Q: The target is the Antitoxin SocA-like Panacea domain-containing protein from Streptomyces.

Target sequence: MLGTIQRLILRTYWAAAKRSYQNGQYADYGSPDWCALPLEDPRKMAGMVAFAELWRRYGDEIAEDLNRQLAHPEPLWQRATPEAFAKVARQFQQQRREAA

Starting minibinder: MRSLRRREEAVEAEYERTKARAERLIEELRRSGEDELAELAEGGLDFAIEFSERMRRGARSEAARIILLQFGVDLIEMVIALVRKLRR

The predicted pose of the binder on its target:
Amino acid sequence: MLGTIQRLILRTYWAAAKRSYQNGQYADYGSPDWCALPLEDPRKMAGMVAFAELWRRYGDEIAEDLNRQLAHPEPLWQRATPEAFAKVARQFQQQRREAA
Amino acid sequence: MRSLRRREEAVEAEYERTKARAERLIEELRRSGEDELAELAEGGLDFAIEFSERMRRGARSEAARIILLQFGVDLIEMVIALVRKLRR
């Protein structure tokens, strides 16, 4: 069984990560701002959670689109990144809001 | 495209190296008698592996596999960092 202090540290970490995610207080996974965060910063985990949700919602559609684009010889390395995925996912979200 | 396949191979190798680093940390914790923290680290590693590989299992393209392998690397790195913080 972990000690009381270690359990408190874990609970504090997860509470902070959840709060950051719920309040939109995170950088996109893979972005420069996200990469600059220390590994143990709860905001870094919040970015991971946000990415997983975008992947769940848009992952198949965006991955197919990226794969078609990467069949062409232009900027291959920059398009197969989590940051590129997040940018496209936000474009889909914005398009849905504008169509409403 | 040969460069997409090479990139996937490179990230896959990084993922395997990162898993191995986590496993070595768990062994070190057990050798130093920190069995409870080692158990936590093992559970965190197992979660990170299962979660990232489950996401990747649904991936149908090289681009998706590259992205999700990188996600898995970063998730395991964060497990390692958190365990090291708790050790202090």

A: All structures and binding changes discussed here are computed predictions, unconfirmed by measurement.

Q: Is the L86V variant a better binder than the starting design?

A: Yes, it is predicted to be better. In helix 3, binder Leu86 lies against target Gln6, Ile9 and Leu10. The shorter valine gives up Ile9 but keeps the other two, along with a backbone hydrogen bond to Gln6. Elsewhere, binder Ile67 gains target Phe85, so the smaller residue may let the helix settle differently. L86V is carried forward.

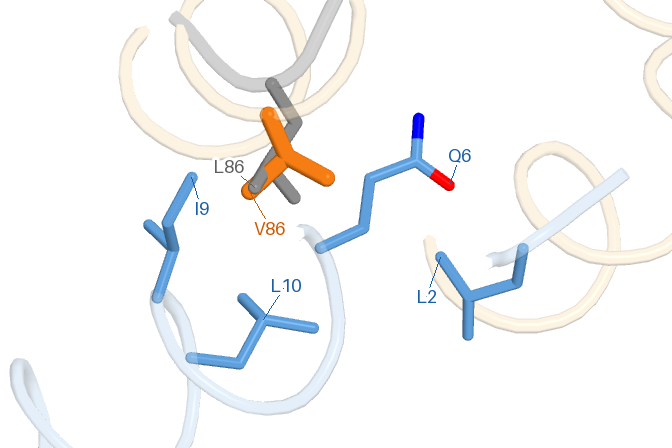
L86V, with the old side chain gray, the new one orange, and target Gln6, Ile9 and Leu10 blue. Throughout, dashed lines are the polar contacts of just the one model drawn; some don't hold up in repeat predictions, and the text doesn't count them.

Q: Is the variant with S3R and M78V a poorer binder than the best design so far?

A: No, it is modelled as a better one. Binder Ser3, in helix 1, touches target Trp77, whereas arginine finds no steady partner here. In helix 3, binder Met78 reaches target Lys44, Met45 and Met48, and valine only Met45. These lost contacts do not explain the gain, and neither mutation can take the credit alone. Both are kept.

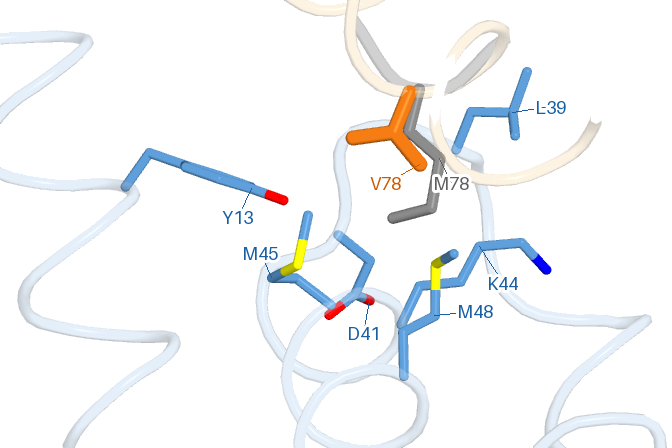
M78V beside target Lys44, Met45 and Met48.

Q: Do R7L and F71D make it bind more tightly?

A: No, far less tightly in the prediction, with no reliable placement on the target. Binder Arg7 normally hydrogen-bonds to the backbone of target Ala80, while binder Phe71 nestles against target Tyr29, Met48 and Phe51. Leucine's side chain cannot make that bond, and aspartate probably suits those nonpolar surroundings badly. Both are dropped.

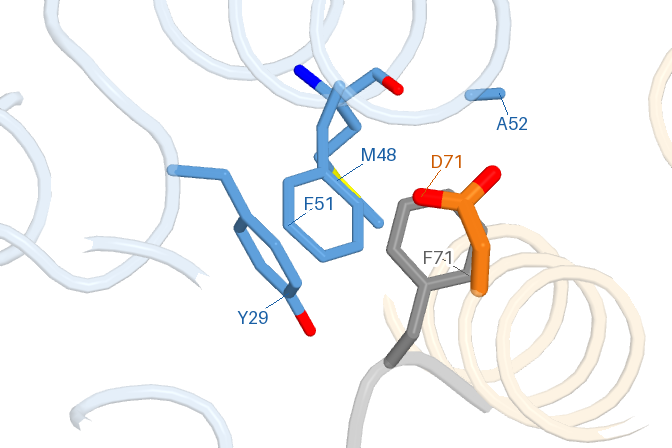
F71D among target Tyr29, Met48 and Phe51.

Q: True or false: E77K with L82F would cost some binding.

A: True, and the predicted loss is large. Binder Glu77 rests on target Leu39, which lysine only grazes. Binder Leu82 meets target Tyr13, and phenylalanine adds Ile9. However, the binder shifts, and its Glu36 loses target Met1 and Leu2. The bulkier ring may be displacing it, though the mutations are not separated. Neither stays.

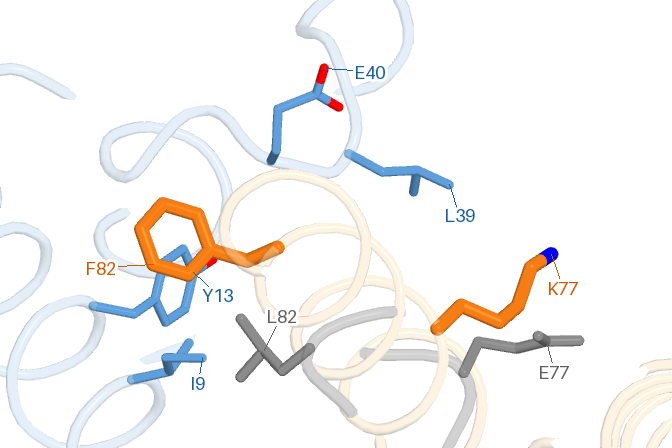
L82F and E77K near target Ile9, Tyr13 and Leu39.

Q: Would you class V78L as affinity-enhancing, affinity-reducing or neutral?

A: Affinity-reducing, as computed. Binder Val78 touches only target Met45, while leucine also reaches Leu39, Lys44 and Met48, much like the original methionine. Neighbouring binder Glu77 loses target Leu39. Touching more residues need not mean fitting better, and this spot seems to prefer a compact side chain. Valine remains.

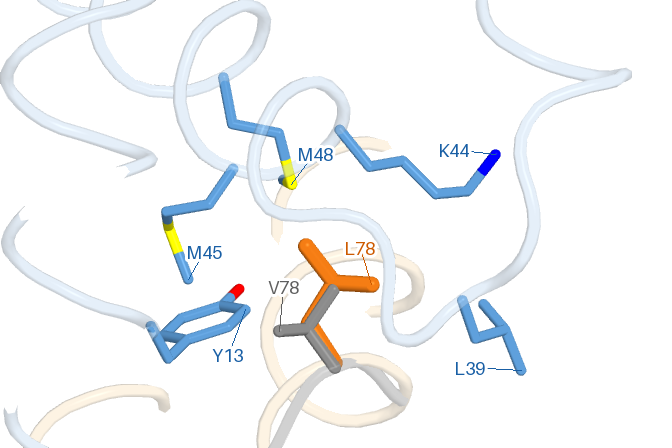
V78L with target Leu39, Lys44, Met45 and Met48.

Q: With M1I and K85F, is binding tightened or loosened?

A: Loosened, going by the prediction. The binder's first residue hardly engages the target in either form. Binder Lys85 lies against target Ile9 and Glu40, both of which phenylalanine merely brushes. A flexible, positive side chain plausibly suits that acidic neighbour better than a rigid ring does. The pair is discarded.

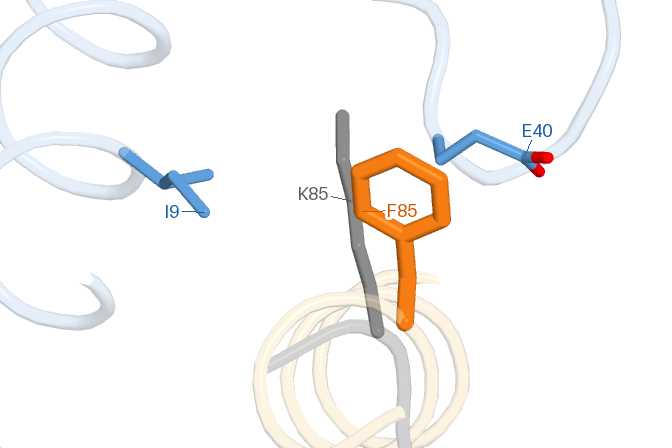
K85F beside target Ile9 and Glu40.

Q: Is the version with E36D and I67V better than the best design so far?

A: Yes, it is expected to bind better. In helix 2, binder Glu36 hydrogen-bonds to the backbone of target Leu2; the shorter aspartate bonds to the backbones of both Met1 and Leu2. In helix 3, binder Val67 loses isoleucine's contact with target Ala80 but retains Phe51, Thr81, Pro82 and Phe85. Each mutation trims a side chain while preserving its chemistry, and either could be responsible. Both are carried forward.

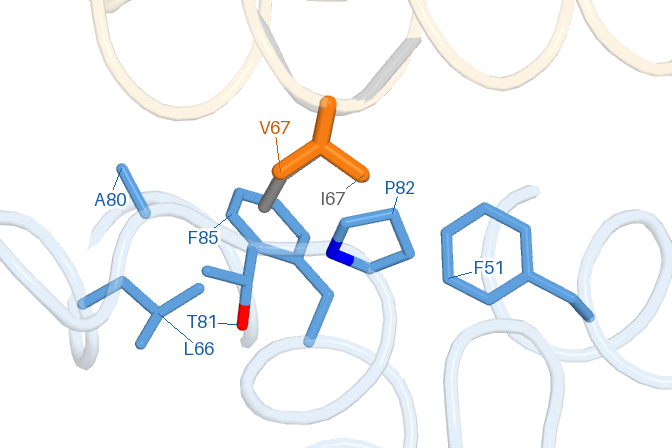
I67V among target Phe51, Ala80, Thr81, Pro82 and Phe85.

Q: Is the L82W variant a poorer binder?

A: Yes, it is predicted to be poorer. Binder Leu82 touches target Tyr13 and Glu40; tryptophan keeps Tyr13 and extends to Trp14, Ala17 and Met45. The binder moves, and its Arg3, which by now rests on target Trp77, loses that contact. Accommodating the large ring seems to disturb distant parts of the interface. Leucine stays.

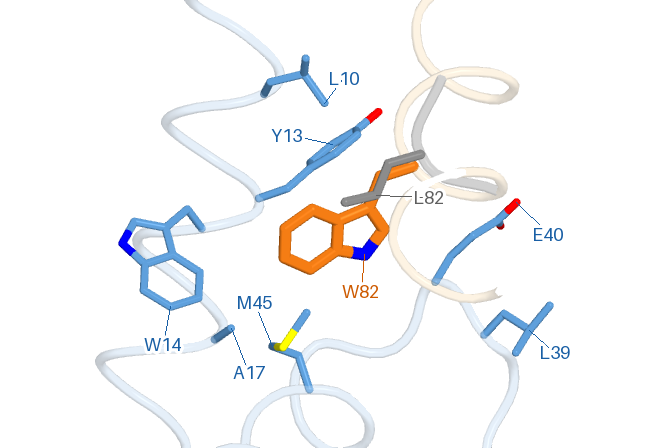
L82W with target Tyr13, Trp14, Ala17 and Met45.

Q: Does the D74M variant bind more tightly?

A: No, its modelled binding is far weaker. Binder Asp74, midway along helix 3, hydrogen-bonds to target Tyr29 and sits against Trp34 and Met48. Methionine loses the bond and only skims Tyr29 and Met48, suggesting that a greasy chain cannot replace a short hydrogen-bond acceptor here. Aspartate is retained.

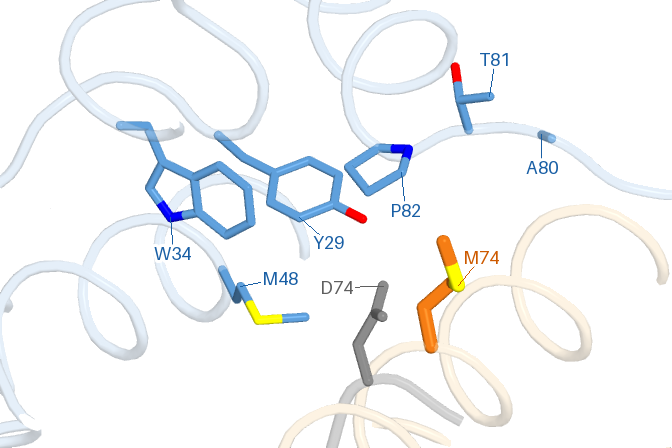
D74M near target Tyr29, Trp34 and Met48.

Q: True or false: M55W with V67N would sacrifice binding.

A: True, a great deal of it in the prediction. Binder Met55, in helix 2, contacts target Phe51, Ala52 and Trp55; tryptophan trades the first two for Gly59, Asp60 and Ala63. Binder Asn67 gains a hydrogen bond to the backbone of target Ala80 but loses valine's contacts with Phe51 and Thr81. Both positions thus release target Phe51, which may outweigh the new bond. Neither mutation is kept.

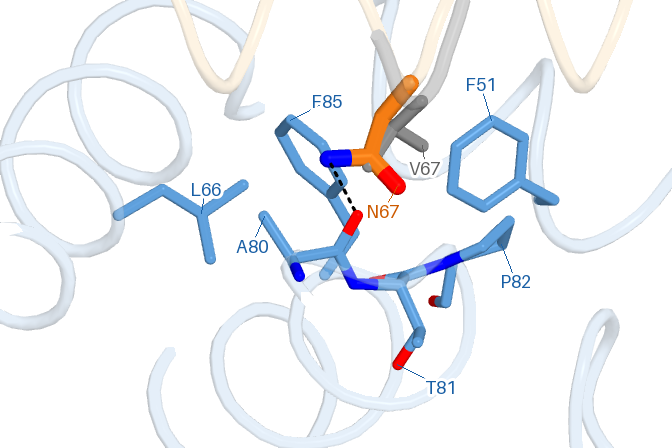
V67N with target Phe51, Ala80, Pro82 and Phe85.

Q: How would you classify E77R: enhancing, reducing or neutral?

A: Neutral for computed affinity. Glutamate and arginine at binder position 77 both lean on target Leu39, so the sign of the charge appears to matter little. The design keeps Glu77.

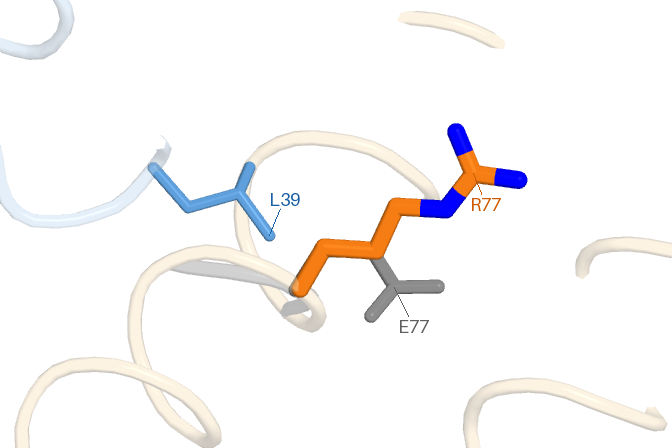
E77R beside target Leu39.

Q: Do R3E and A64R tighten or loosen binding?

A: They are predicted to loosen it. Glutamate at binder position 3 keeps little of arginine's contact with target Trp77. Binder Ala64, early in helix 3, touches target Trp55, and arginine adds Ala63, while binder Leu40 loses target Leu10. The losses may outweigh that addition, but the cause cannot be assigned to one mutation. Both are set aside.

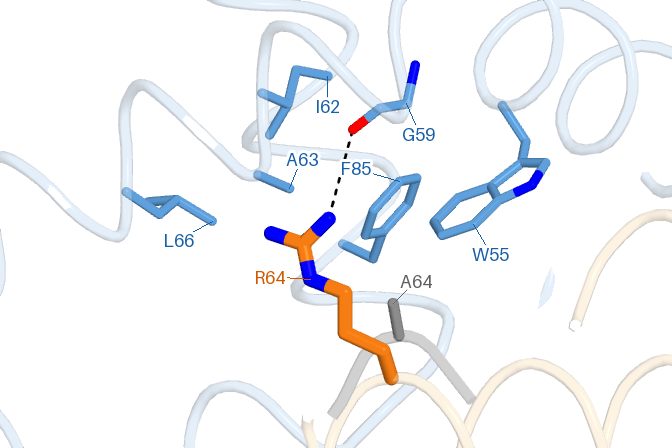
A64R near target Trp55 and Ala63.

Q: Do S61E and L82V give a better binder?

A: No, a far poorer one, as modelled. In a binder loop, Glu61 meets target Ala63 and Asn67, which serine scarcely reaches. Binder Val82 keeps target Tyr13 and Glu40 and adds Leu10. Yet the binder repositions, breaking hydrogen bonds from its Arg7 and Asp36 to target Ala80 and Met1, respectively. That may cancel any local benefit, and the pair is dropped.

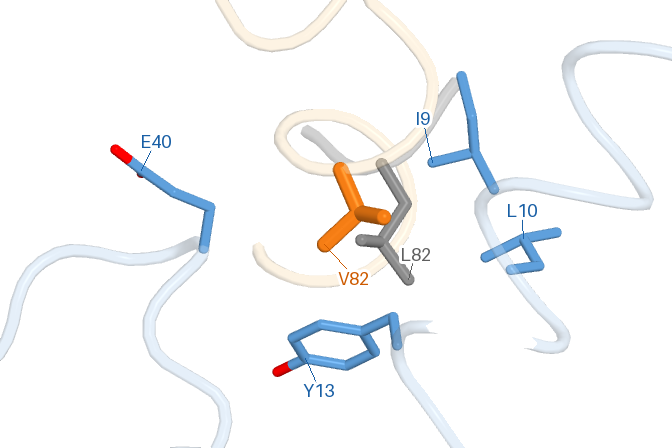
L82V with target Leu10, Tyr13 and Glu40.

Q: Is the E77I variant poorer than the best design so far?

A: No, it is predicted to be equivalent. Isoleucine touches target Leu39 as binder Glu77 does, so making this position hydrophobic brings no apparent advantage. It is not adopted.

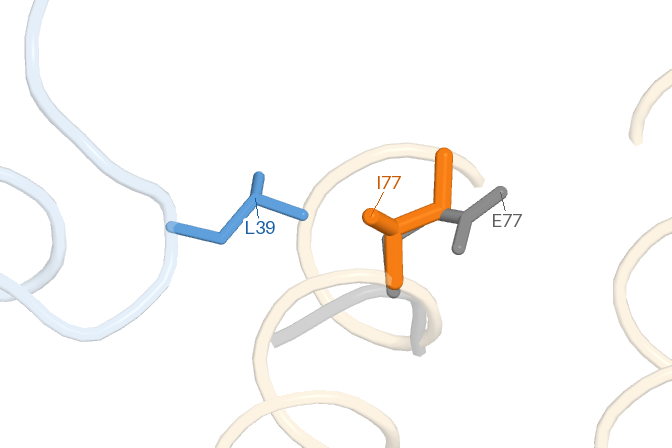
E77I next to target Leu39.

Q: Does the variant with F71M and L82I hold the target more tightly?

A: No, computed binding is much weaker, and no dependable bound arrangement emerges. Both replacements are hydrophobic, but methionine lacks the flat ring that binder Phe71 sets against target Tyr29, Met48 and Phe51. Isoleucine branches closer to the backbone than binder Leu82, which faces target Tyr13. Shape probably matters at one or both sites. Neither is kept.

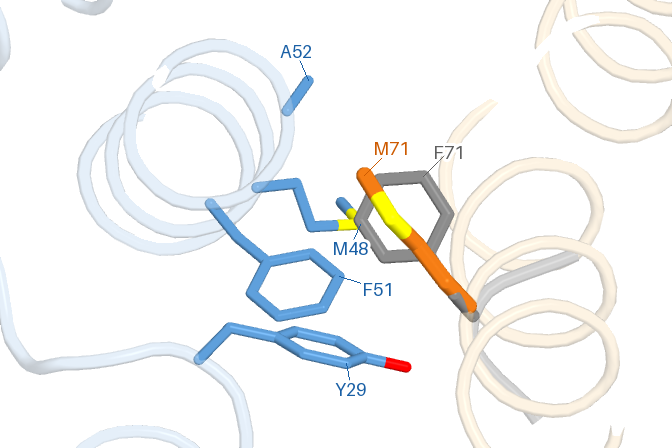
F71M among target Tyr29, Met48 and Phe51.

Q: True or false: D74L would cost binding.

A: True, the expected loss is large, and the binder's placement becomes uncertain. Leucine resembles binder Asp74 in shape, but its side chain cannot hydrogen-bond to target Tyr29. Together with D74M, this points to a need for the polar group. Aspartate stays.

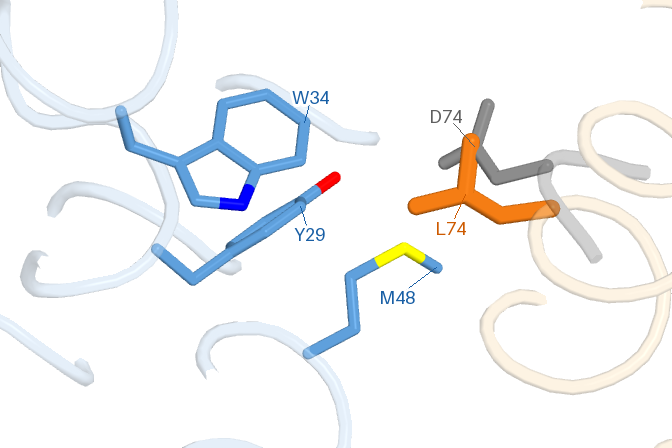
D74L beside target Tyr29, Trp34 and Met48.

Q: Is A63F with F71T enhancing, reducing or neutral?

A: Strongly affinity-reducing in the prediction, with no trustworthy structure from which to read new contacts. Binder Ala63 lies just within reach of target Leu70, Ala80 and Phe85, where a ring might crowd. Threonine is probably too small and polar to replace binder Phe71 against target Met48 and Phe51. Both are discarded.

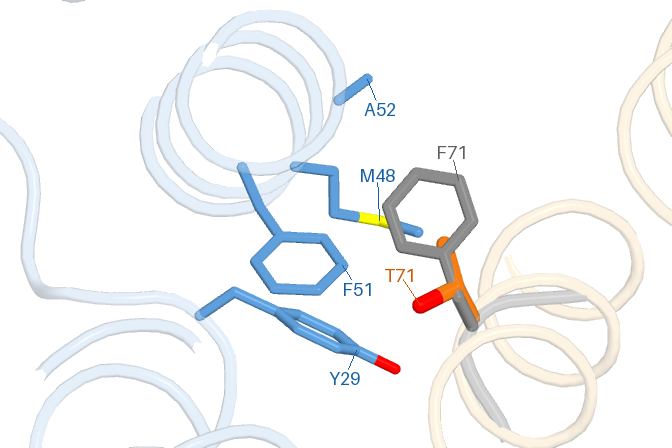
F71T, laid onto the earlier design's pose, with target Tyr29, Met48 and Phe51.

Q: With L4F and L40M, is binding tightened or loosened?

A: Seemingly neither, as modelled. In helix 1, binder Leu4 touches target Leu70, whereas phenylalanine meets Leu76, Trp77 and Ala80. In helix 2, binder Met40 keeps leucine's contact with target Leu10 and adds Leu2. The broader contact brings no evident gain, so both leucines remain.

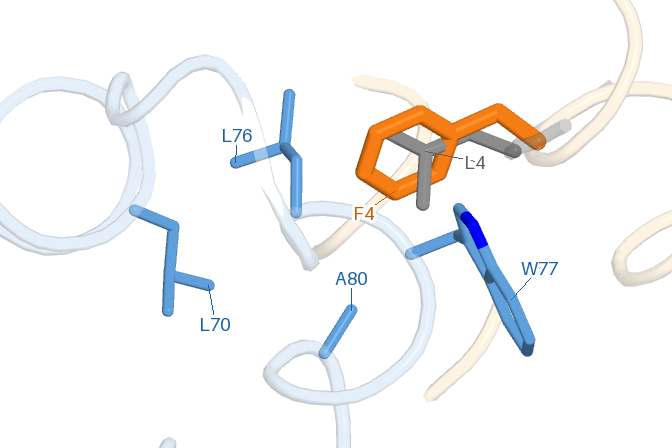
L4F near target Leu70, Leu76, Trp77 and Ala80.

Q: Is the F71Y version a better binder?

A: No, it is predicted to be on par. Tyrosine preserves binder Phe71's contacts with target Tyr29, Met48 and Phe51 and adds a hydrogen bond to the Met48 backbone. That bond may only repay the cost of removing the hydroxyl from water. Phenylalanine stays.

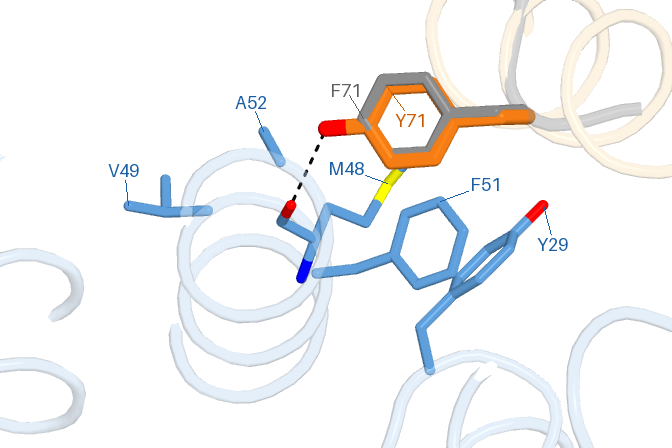
F71Y among target Tyr29, Met48 and Phe51.

Q: Which design is best overall?

A: The one carrying S3R, E36D, I67V, M78V and L86V. It is predicted to bind far better than the starting design, with a confidently modelled interface.

Its sequence: MRRLRRREEAVEAEYERTKARAERLIEELRRSGEDDLAELAEGGLDFAIEFSERMRRGARSEAARIVLLQFGVDLIEVVIALVRKVRR

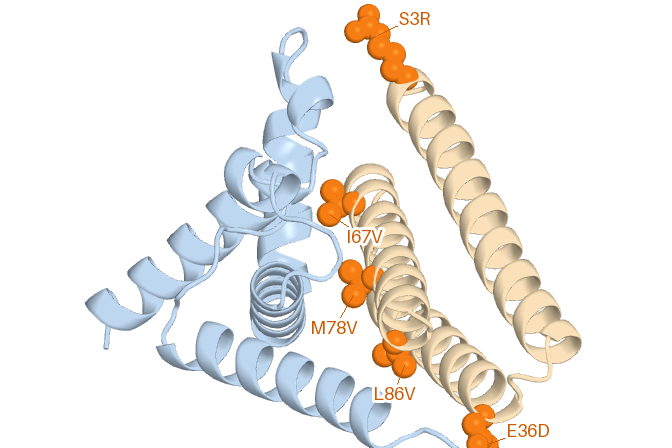
The whole final complex, with the target pale blue, the binder pale orange and side chains that differ from the start as orange spheres.

Q: What does this target want from a binder?

A: The predictions favor an interface built around binder helix 3. Position 71 suits an aromatic ring, phenylalanine or tyrosine, against target Tyr29, Met48 and Phe51. Every variant lacking that ring fares far worse, though each carries a second mutation. Binder position 74 calls for aspartate, hydrogen-bonded to target Tyr29.

Around these, modest hydrophobic side chains are favored: valine at binder positions 78 and 86, and leucine at 82. Paired mutations give less direct support for binder Val67 and Met55 against target Phe51, binder Asp36 at the start of the target chain, and binder Lys85 beside target Glu40. Binder position 77 tolerates glutamate, arginine or isoleucine.

The predictions argue against hydrophobic replacements for binder Asp74, losing the ring at 71, and extra bulk at 78 or 82, where larger side chains touch more of the target yet give weaker modelled binding.